The target is a DUF261 domain-containing protein from Borreliaceae, possibly one domain of a larger protein. Its binding site combines a hydrophobic patch with charged residues on nearby helices and loops, and the binder is a nanobody.

Target: MMIESIRQDNKQLISCIGKWGCYFLCLHYFISVFKGIEFTVSDININYGKFVCMELIRSNCYILDPCRILKAYGLATSVRRESSTYKPVGREFEISEVKIKDLAGYHFMATRDSSVLYDSLALKERGMSYSITSKRIFNLI

Starting nanobody: DVQLQESGGGLVQAGGSLRLSCAASGSLLDFYRVGWWRQAPGKEREFVARIVRNGTIFLADSVKGRFTISIDSAENTLALQMNRLKPEDTAVYYCFALSFRLYWGQGTQVTVSS

This is the structural model for those sequences.
């Protein structure tokens, strides 16, 4: 199974990931890209439990330390918040915070120069409008 | 900046074969992922095949057993061998390479007549 085919409505995902896990899934996408790992839903559920125990995420999937999650897979990174118009350079990669039109709350998706690489809610396929409100810019050391 | 150029598209009868090639200006072995997507008229772009850096190959279910993807490292080209073609394989085929940026070719048309 390819990570890109895993959606938050996948009923085999732990309910918390299905509700709140978009950023967590974006981190798995980039690990898959950089390390060549293809995560199953079971692998993602196991990682959830592991990283909650390590206090890298909260039980509601709020990301506490994305760089230590990445480091568990041998990816040394730093991260910072940037504006929606920032264009990553060099060895940077981005996870974009988006606001979905007419819905409360925020979503995260994997992007590059605002182009979508992976969206666990499949907003484009669903015909939903959204805008990028900020970016989490990671630098791969 | 990386440039990708597809070739080998064309018109073929159902049951026939085509071989697509993608020439790259940078070494294909240096990308995290290289592969093919396709887009039929009026449809969204669809994953076809990729090779990841460790050599592992992934194919869409719709093409498993019919399509083969490979890299010719001496010529620095990515190939997609398409066998037992069906009319539903008709699409523009795009080569892609992913590093820290996602690079796309311009596409090559494949048309499969019934």
């Amino acid at each position: 199974m390819m990570i890109e085919s895993i959606r938050q409505d996948n009923k085999q995902l732990i309910s918390c990931i299905g509700k709140w896990g978009c950023y967590f899934l974006c981190l798995h996408y980039f690990i898959s890209v950089f390390k060549g790992i293809e995560f199953t839903v079971s692998d993602i559920n196991i990682n959830y439990g592991k990283f909650v125990c390590m206090e890298l995420i909260r039980s509601n999937c709020y990301i506490l330390d994305p760089c230590r999650i990445l480091k568990a897979y041998g990816l040394a990174t730093s991260v910072r918040r940037e504006s929606s118009t920032y264009k990553p350079v060099g060895r940077e990669f981005e996870i974009s915070e988006v606001k979905i039109k007419d819905l409360a709350g925020y979503h995260f998706m994997a992007t590059r120069d605002s182009s979508v690489l992976y969206d666990s809610l499949a907003l484009k396929e669903r015909g939903m409008s959204y805008s990028i409100t900020s970016k989490r810019i990671f630098n791969l050391i | 900046d990386v440039q990708l150029q597809e070739s080998g598209g064309g018109l073929v009868q159902a049951g026939g074969s085509l071989r697509l090639s993608c020439a790259a200006s940078g070494s294909l072995l240096d990308f995290y992922r290289v592969g093919w997507w396709r887009q039929a008229p009026g449809k969204e772009r669809e994953f076809v095949a990729r090779i990841v850096r460790n050599g592992t190959i992934f194919l869409a279910d719709s093409v498993k057993g019919r399509f083969t993807i490979s890299i010719d490292s001496a010529e620095n080209t990515l190939a997609l061998q398409m066998n037992r073609l069906k009319p539903e394989d008709t699409a523009v085929y795009y080569c892609f390479a992913l590093s820290f940026r996602l690079y796309w070719g311009q596409g090559t048309q494949v048309t499969v007549s019934s």

Numbering is sequential along each chain, not by an antibody scheme. Initially, binder Tyr32, Leu98 and Phe100 cover the patch around target Val33 and Phe34. Binder Arg33 and Arg50 pair with target Glu4, with Arg50 also reaching target Glu38, while binder Arg101 pairs with target Asp113.

All structures and binding effects here are computed, not measured. Each mutant is built on and compared with the reference, the best design so far.

## Mutant 1: R101H

The model says R101H greatly weakens the interface, and it is discarded. In CDR3, Arg101 forms a salt bridge with target Asp113 despite lying near target Arg112. Histidine, shorter and mostly neutral, probably cannot replace that bridge, although the mutant cannot be placed reliably.

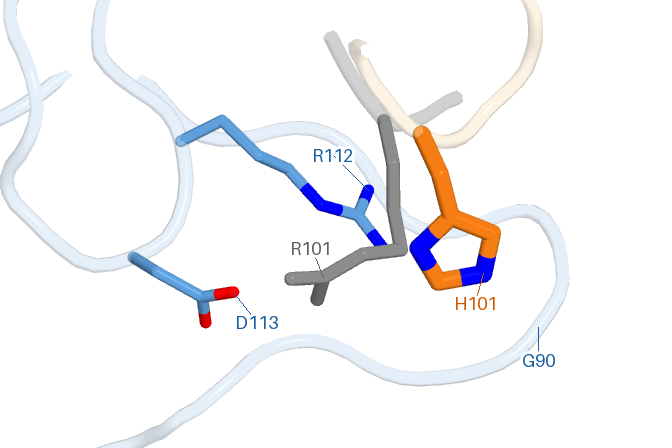
R101H overlaid on the reference pose, with the old side chain gray, the new one orange, and target Gly90, Arg112 and Asp113 blue. In every panel, a dashed line is a polar contact in that particular model; the description keeps to bonds found in a majority of the models.

## Mutant 2: L102Q

The model suggests that L102Q leaves affinity higher than before, making this the new reference. Glutamine keeps leucine's CDR3 contact with target Leu117, and binder Arg33 gains a salt bridge to target Glu38. The benefit may therefore be partly indirect.

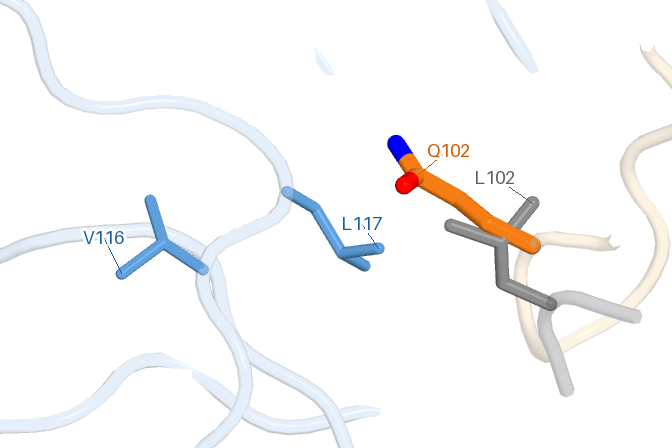
L102Q beside target Val116 and Leu117.

## Mutant 3: R50K

R50K is expected to lower affinity sharply, so the reference stands. Arg50 in CDR2 bridges target Glu4 and Glu38, whereas lysine yields no dependable complex. Since the charge is conserved, arginine's broad guanidinium group may be needed to span both carboxylates.

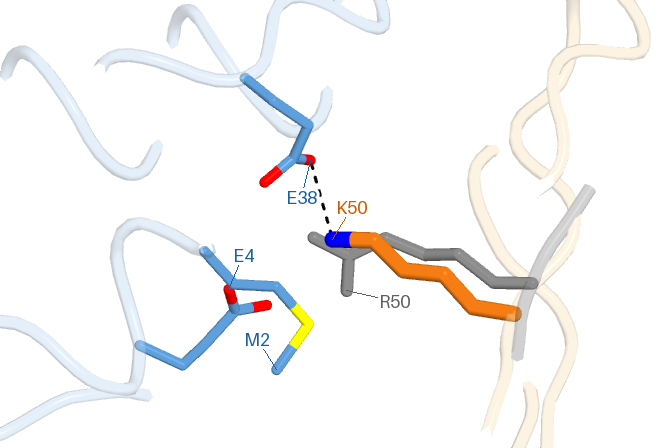
R50K with target Met2, Glu4 and Glu38.

## Mutant 4: R50N+S99R+R101Y

As a result of R50N+S99R+R101Y, predicted affinity decreases, and none is kept. Asn50 loses both salt bridges and only grazes target Met2. In CDR3, Ser99 brushes target Val33, but Arg99 finds no stable partner, and Tyr101 rests against target Arg112 and Asp113 without an ion pair. Lost charge pairing is a plausible cause, though no single mutation can be blamed.

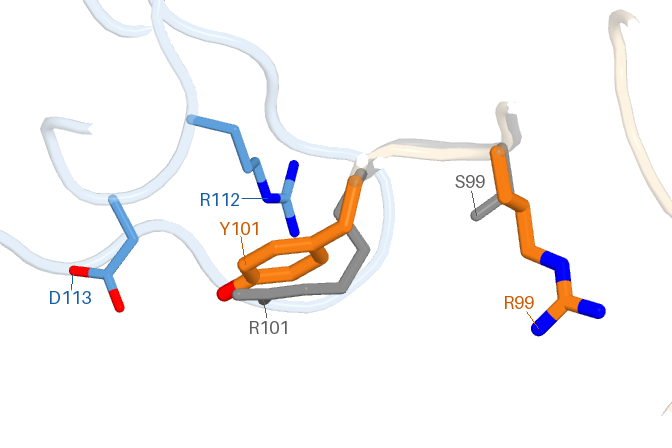
R101Y and S99R with target Arg112 and Asp113.

## Mutant 5: Y32D+F58G+L98F

The predicted outcome of Y32D+F58G+L98F is a large loss of engagement, and the set is dropped. In the reference, Tyr32 of CDR1 and Leu98 of CDR3 share target Val33, while Phe58 of CDR2 lies against target Glu38. With all three loops altered and no trustworthy structure, the cause is unresolved.

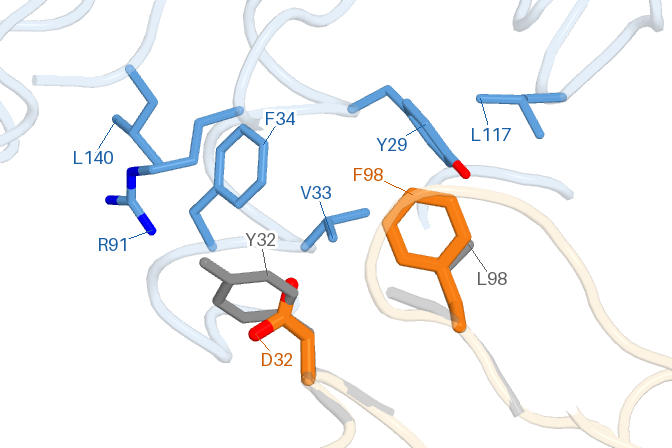
Y32D and L98F overlaid on the reference pose, near target Tyr29, Val33 and Phe34.

## Mutant 6: Y32R

If the binder takes on Y32R, its engagement will likely be severely impaired, so tyrosine stays. Its ring covers target Val33 and Phe34, while the mutant has no convincing placement. A long, charged side chain presumably suits this nonpolar surface poorly.

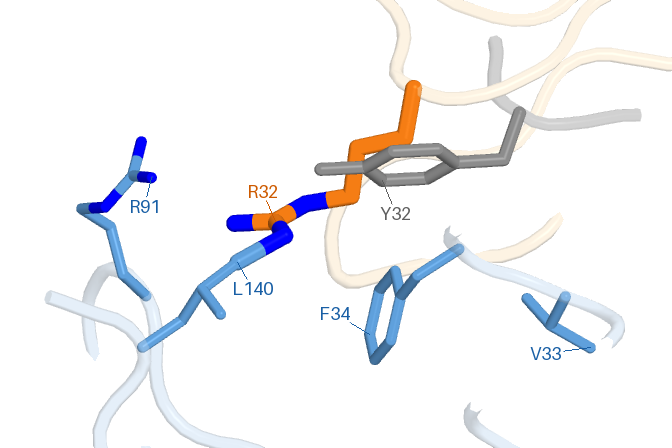
Y32R with target Val33, Phe34 and Arg91.

## Mutant 7: Y32F+V52A+F100H

According to the model, Y32F+V52A+F100H weakens the interface greatly, and it is set aside. It removes a hydroxyl at position 32, shortens the CDR2 residue touching target Gly36, and makes the ring facing target Phe34, Arg91 and Leu140 more polar. Poorer packing is possible, but the uncertain structure cannot separate these effects.

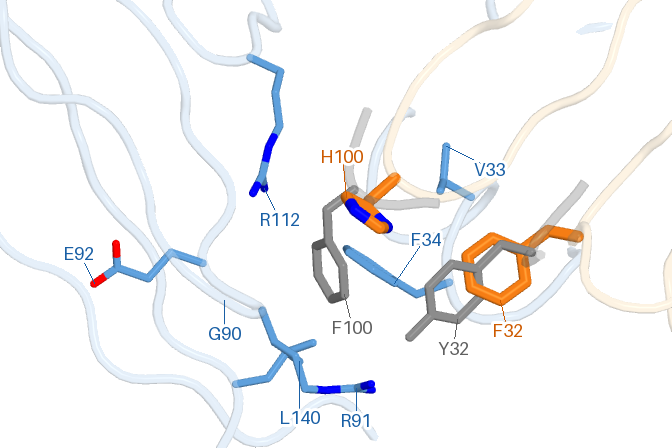
F100H and Y32F with target Val33, Phe34, Arg91 and Leu140.

## Mutant 8: Y32N+V52N+N54G

The model suggests that Y32N+V52N+N54G leaves affinity about where it was, and the reference is unchanged. Asn32 still contacts target Val33 and Phe34, so a ring appears dispensable here. Asn52 trades contact with target Gly36 for a hydrogen bond to target Glu38, while Gly54 in CDR2 gives up a faint touch on target Lys35. Binder Arg33 loses its bridge to Glu38, so gains and losses may cancel.

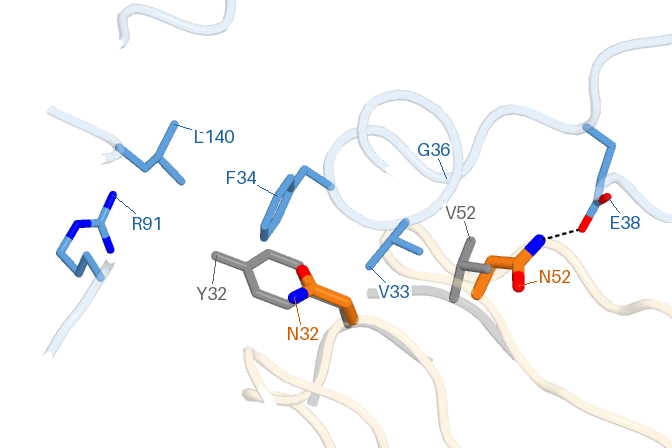
Y32N and V52N with target Val33, Phe34, Gly36 and Glu38.

## Mutant 9: F58L

F58L is expected to raise affinity, and it joins L102Q in the reference. The side chain moves from target Glu38 to target Met2, plausibly a better hydrophobic partner. The gain comes although binder Arg33 loses its bridge to Glu38 and binder Glu44 parts from target Glu125.

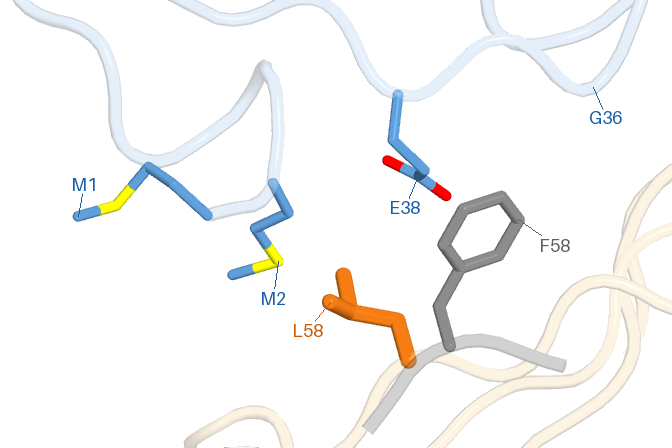
F58L with target Met1, Met2 and Glu38.

## Mutant 10: F100W

With F100W, computed affinity falls steeply, and phenylalanine is retained. Phe100 nestles among target Phe34, Arg91 and Leu140, with a backbone hydrogen bond to target Arg112. Tryptophan gives no reliable pose, perhaps because its larger ring does not fit.

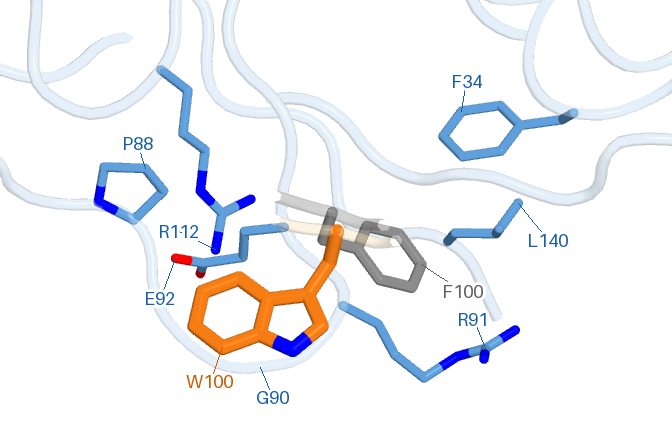
F100W overlaid on the reference pose, among target Phe34, Arg91, Arg112 and Leu140.

## Mutant 11: R33S

The modelled outcome of R33S is a large loss of engagement, so it is rejected. Arg33 in CDR1 pairs with target Glu4, hydrogen-bonds to target Ser32 and leans on target Val33. The mutant's placement is uncertain, but serine is uncharged and probably too short for these roles.

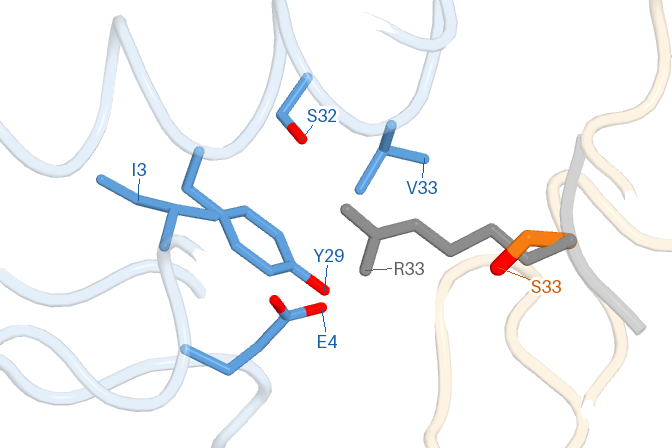
R33S with target Glu4, Ser32 and Val33.

## Mutant 12: T56N

If this reference takes on T56N, engagement is predicted to be badly impaired, so the mutant is not adopted. Thr56 in CDR2 only skims target Gly36 and Glu38, and asparagine skims Gly36 alone. However, binder Arg50 loses its bridge to target Glu4, suggesting an indirect cost in this background.

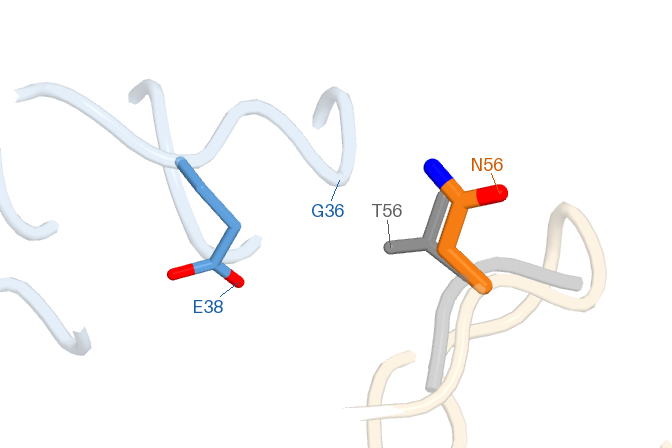
T56N beside target Gly36 and Glu38.

## Mutant 13: F100E

The model says F100E severely weakens the interface, and the reference stands. No credible complex emerges. Putting a carboxylate where the ring meets target Phe34 and Leu140 would probably sacrifice packing and strip water from a charge.

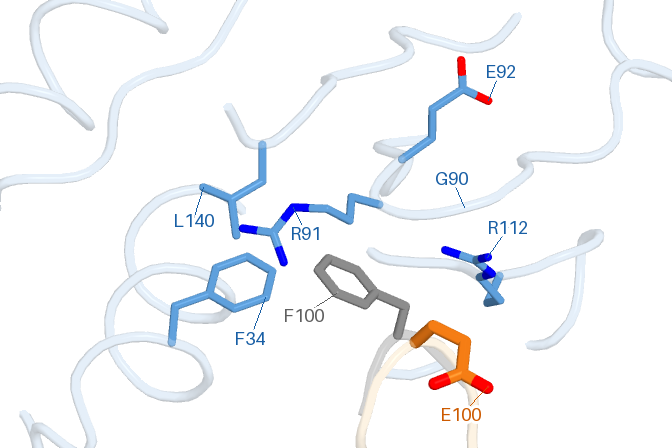
F100E overlaid on the reference pose, near target Phe34, Arg91 and Leu140.

## Mutant 14: T56A

The model suggests that T56A leaves affinity far lower, and it is discarded. Alanine loses threonine's light contacts with target Gly36 and Glu38, and binder Arg50 again separates from target Glu4. Threonine may help position CDR2 in this reference, though the contacts do not show how.

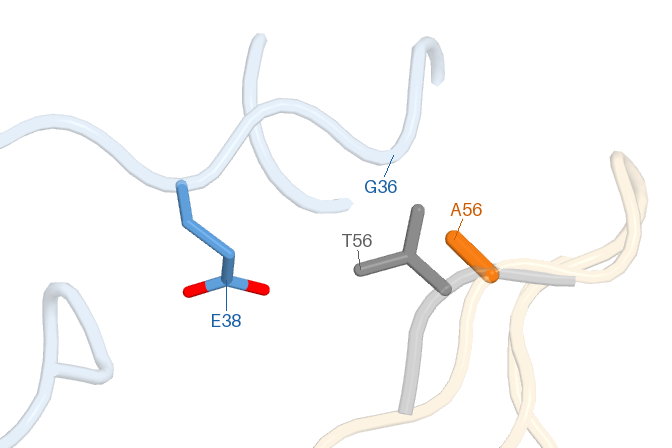
T56A beside target Gly36 and Glu38.

## Mutant 15: T56G+F100S+R101H

T56G+F100S+R101H is expected to lower affinity greatly and is not carried forward. It removes the Thr56 side chain, the ring against target Phe34 and the charge paired with target Asp113. The complex is poorly defined, and although R101H is harmful alone in the starting design, all three may contribute.

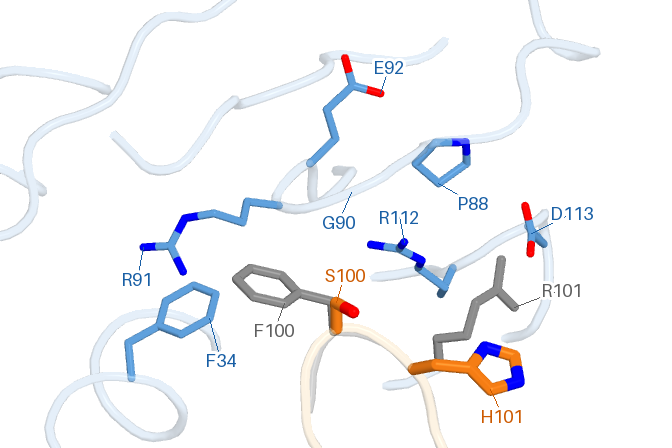
F100S and R101H overlaid on the reference pose, with target Phe34, Arg91, Arg112 and Asp113.

## Mutant 16: R33M

As a result of R33M, predicted affinity drops sharply, so arginine stays. Methionine offers much of arginine's length but cannot reproduce its polar bonds to target Glu4 and Ser32, and no secure placement is found. Together with R33S, this suggests that the charged tip matters.

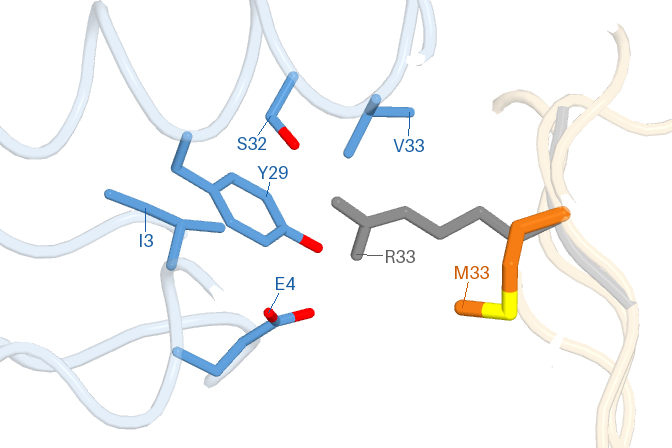
R33M overlaid on the reference pose, near target Glu4, Ser32 and Val33.

## Mutant 17: F100L

The predicted outcome of F100L is essentially no change, and the reference keeps phenylalanine. Leucine still meets target Phe34 and Arg91, loses target Leu140, and replaces the backbone hydrogen bond to target Arg112 with packing. Binder Trp37 also gains contact with target Met2. Moderate hydrophobic bulk seems more important here than aromaticity.

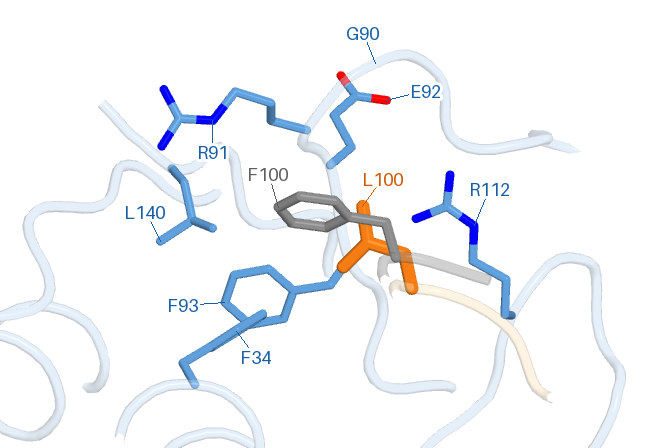
F100L with target Phe34, Arg91, Arg112 and Leu140.

## Mutant 18: T56N+L58F+L98E

If the binder takes on T56N+L58F+L98E, engagement is predicted to be enhanced, and this becomes the reference. Glu98 keeps leucine's contact with target Val33 and adds a hydrogen bond to target Tyr29, despite the like charge of target Glu4 nearby. The restored Phe58 touches target Glu38 as well as Met2, while Asn56 has no lasting contact.

Elsewhere, binder Gln102 also bonds to Tyr29, and framework Glu44 pairs with target Arg7, although hydrogen bonds to target Ser32 and Arg112 are lost. Binder Arg50 keeps the bridge that it loses with T56N alone. A mutation's effect thus depends on its neighbors, and the credit belongs to the combination.

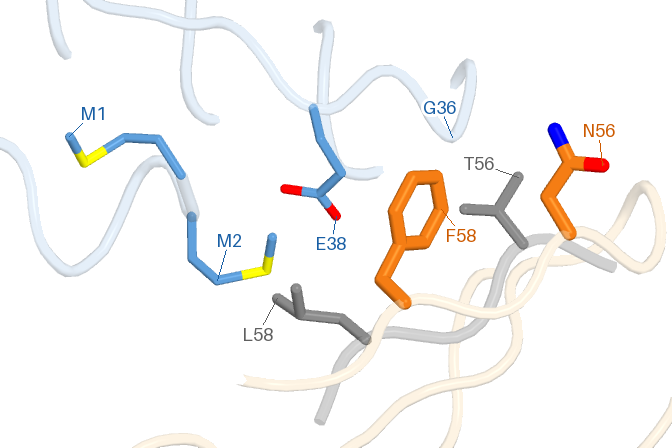
L58F and T56N with target Met2, Gly36 and Glu38.

## The resulting design

The best design is mutant 18, which differs from the start by T56N+L98E+L102Q. It is predicted to bind far better than the starting nanobody, with a confidently modelled interface.

Final nanobody: DVQLQESGGGLVQAGGSLRLSCAASGSLLDFYRVGWWRQAPGKEREFVARIVRNGNIFLADSVKGRFTISIDSAENTLALQMNRLKPEDTAVYYCFAESFRQYWGQGTQVTVSS

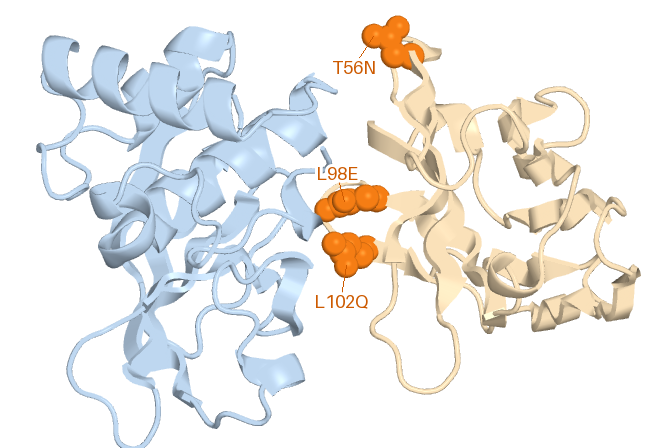
The final complex, with the target pale blue, the binder pale orange and side chains that differ from the start as orange spheres.

The predictions favor a binder that covers the hydrophobic patch and meets the surrounding acids with arginines: Arg33 for target Glu4, Arg50 for target Glu4 and Glu38, and Arg101 for target Asp113. Binder position 100 needs a medium-sized hydrophobic side chain, phenylalanine or leucine, against target Phe34 and Arg91. Tyr32 suits target Val33 and Phe34, although asparagine is tolerated in one combination.

Polar side chains that retain their packing also do well, as with Gln102 and, in the final combination, Glu98, both of which reach target Tyr29. Binder position 58 accepts leucine or phenylalanine against target Met2.

The predictions disfavor replacing any of the three arginines, even with lysine at position 50, placing a charge at position 32, or putting an oversized or polar residue at position 100. Changes to Thr56 alone are also best avoided, since even a marginal contact residue may support a neighboring salt bridge.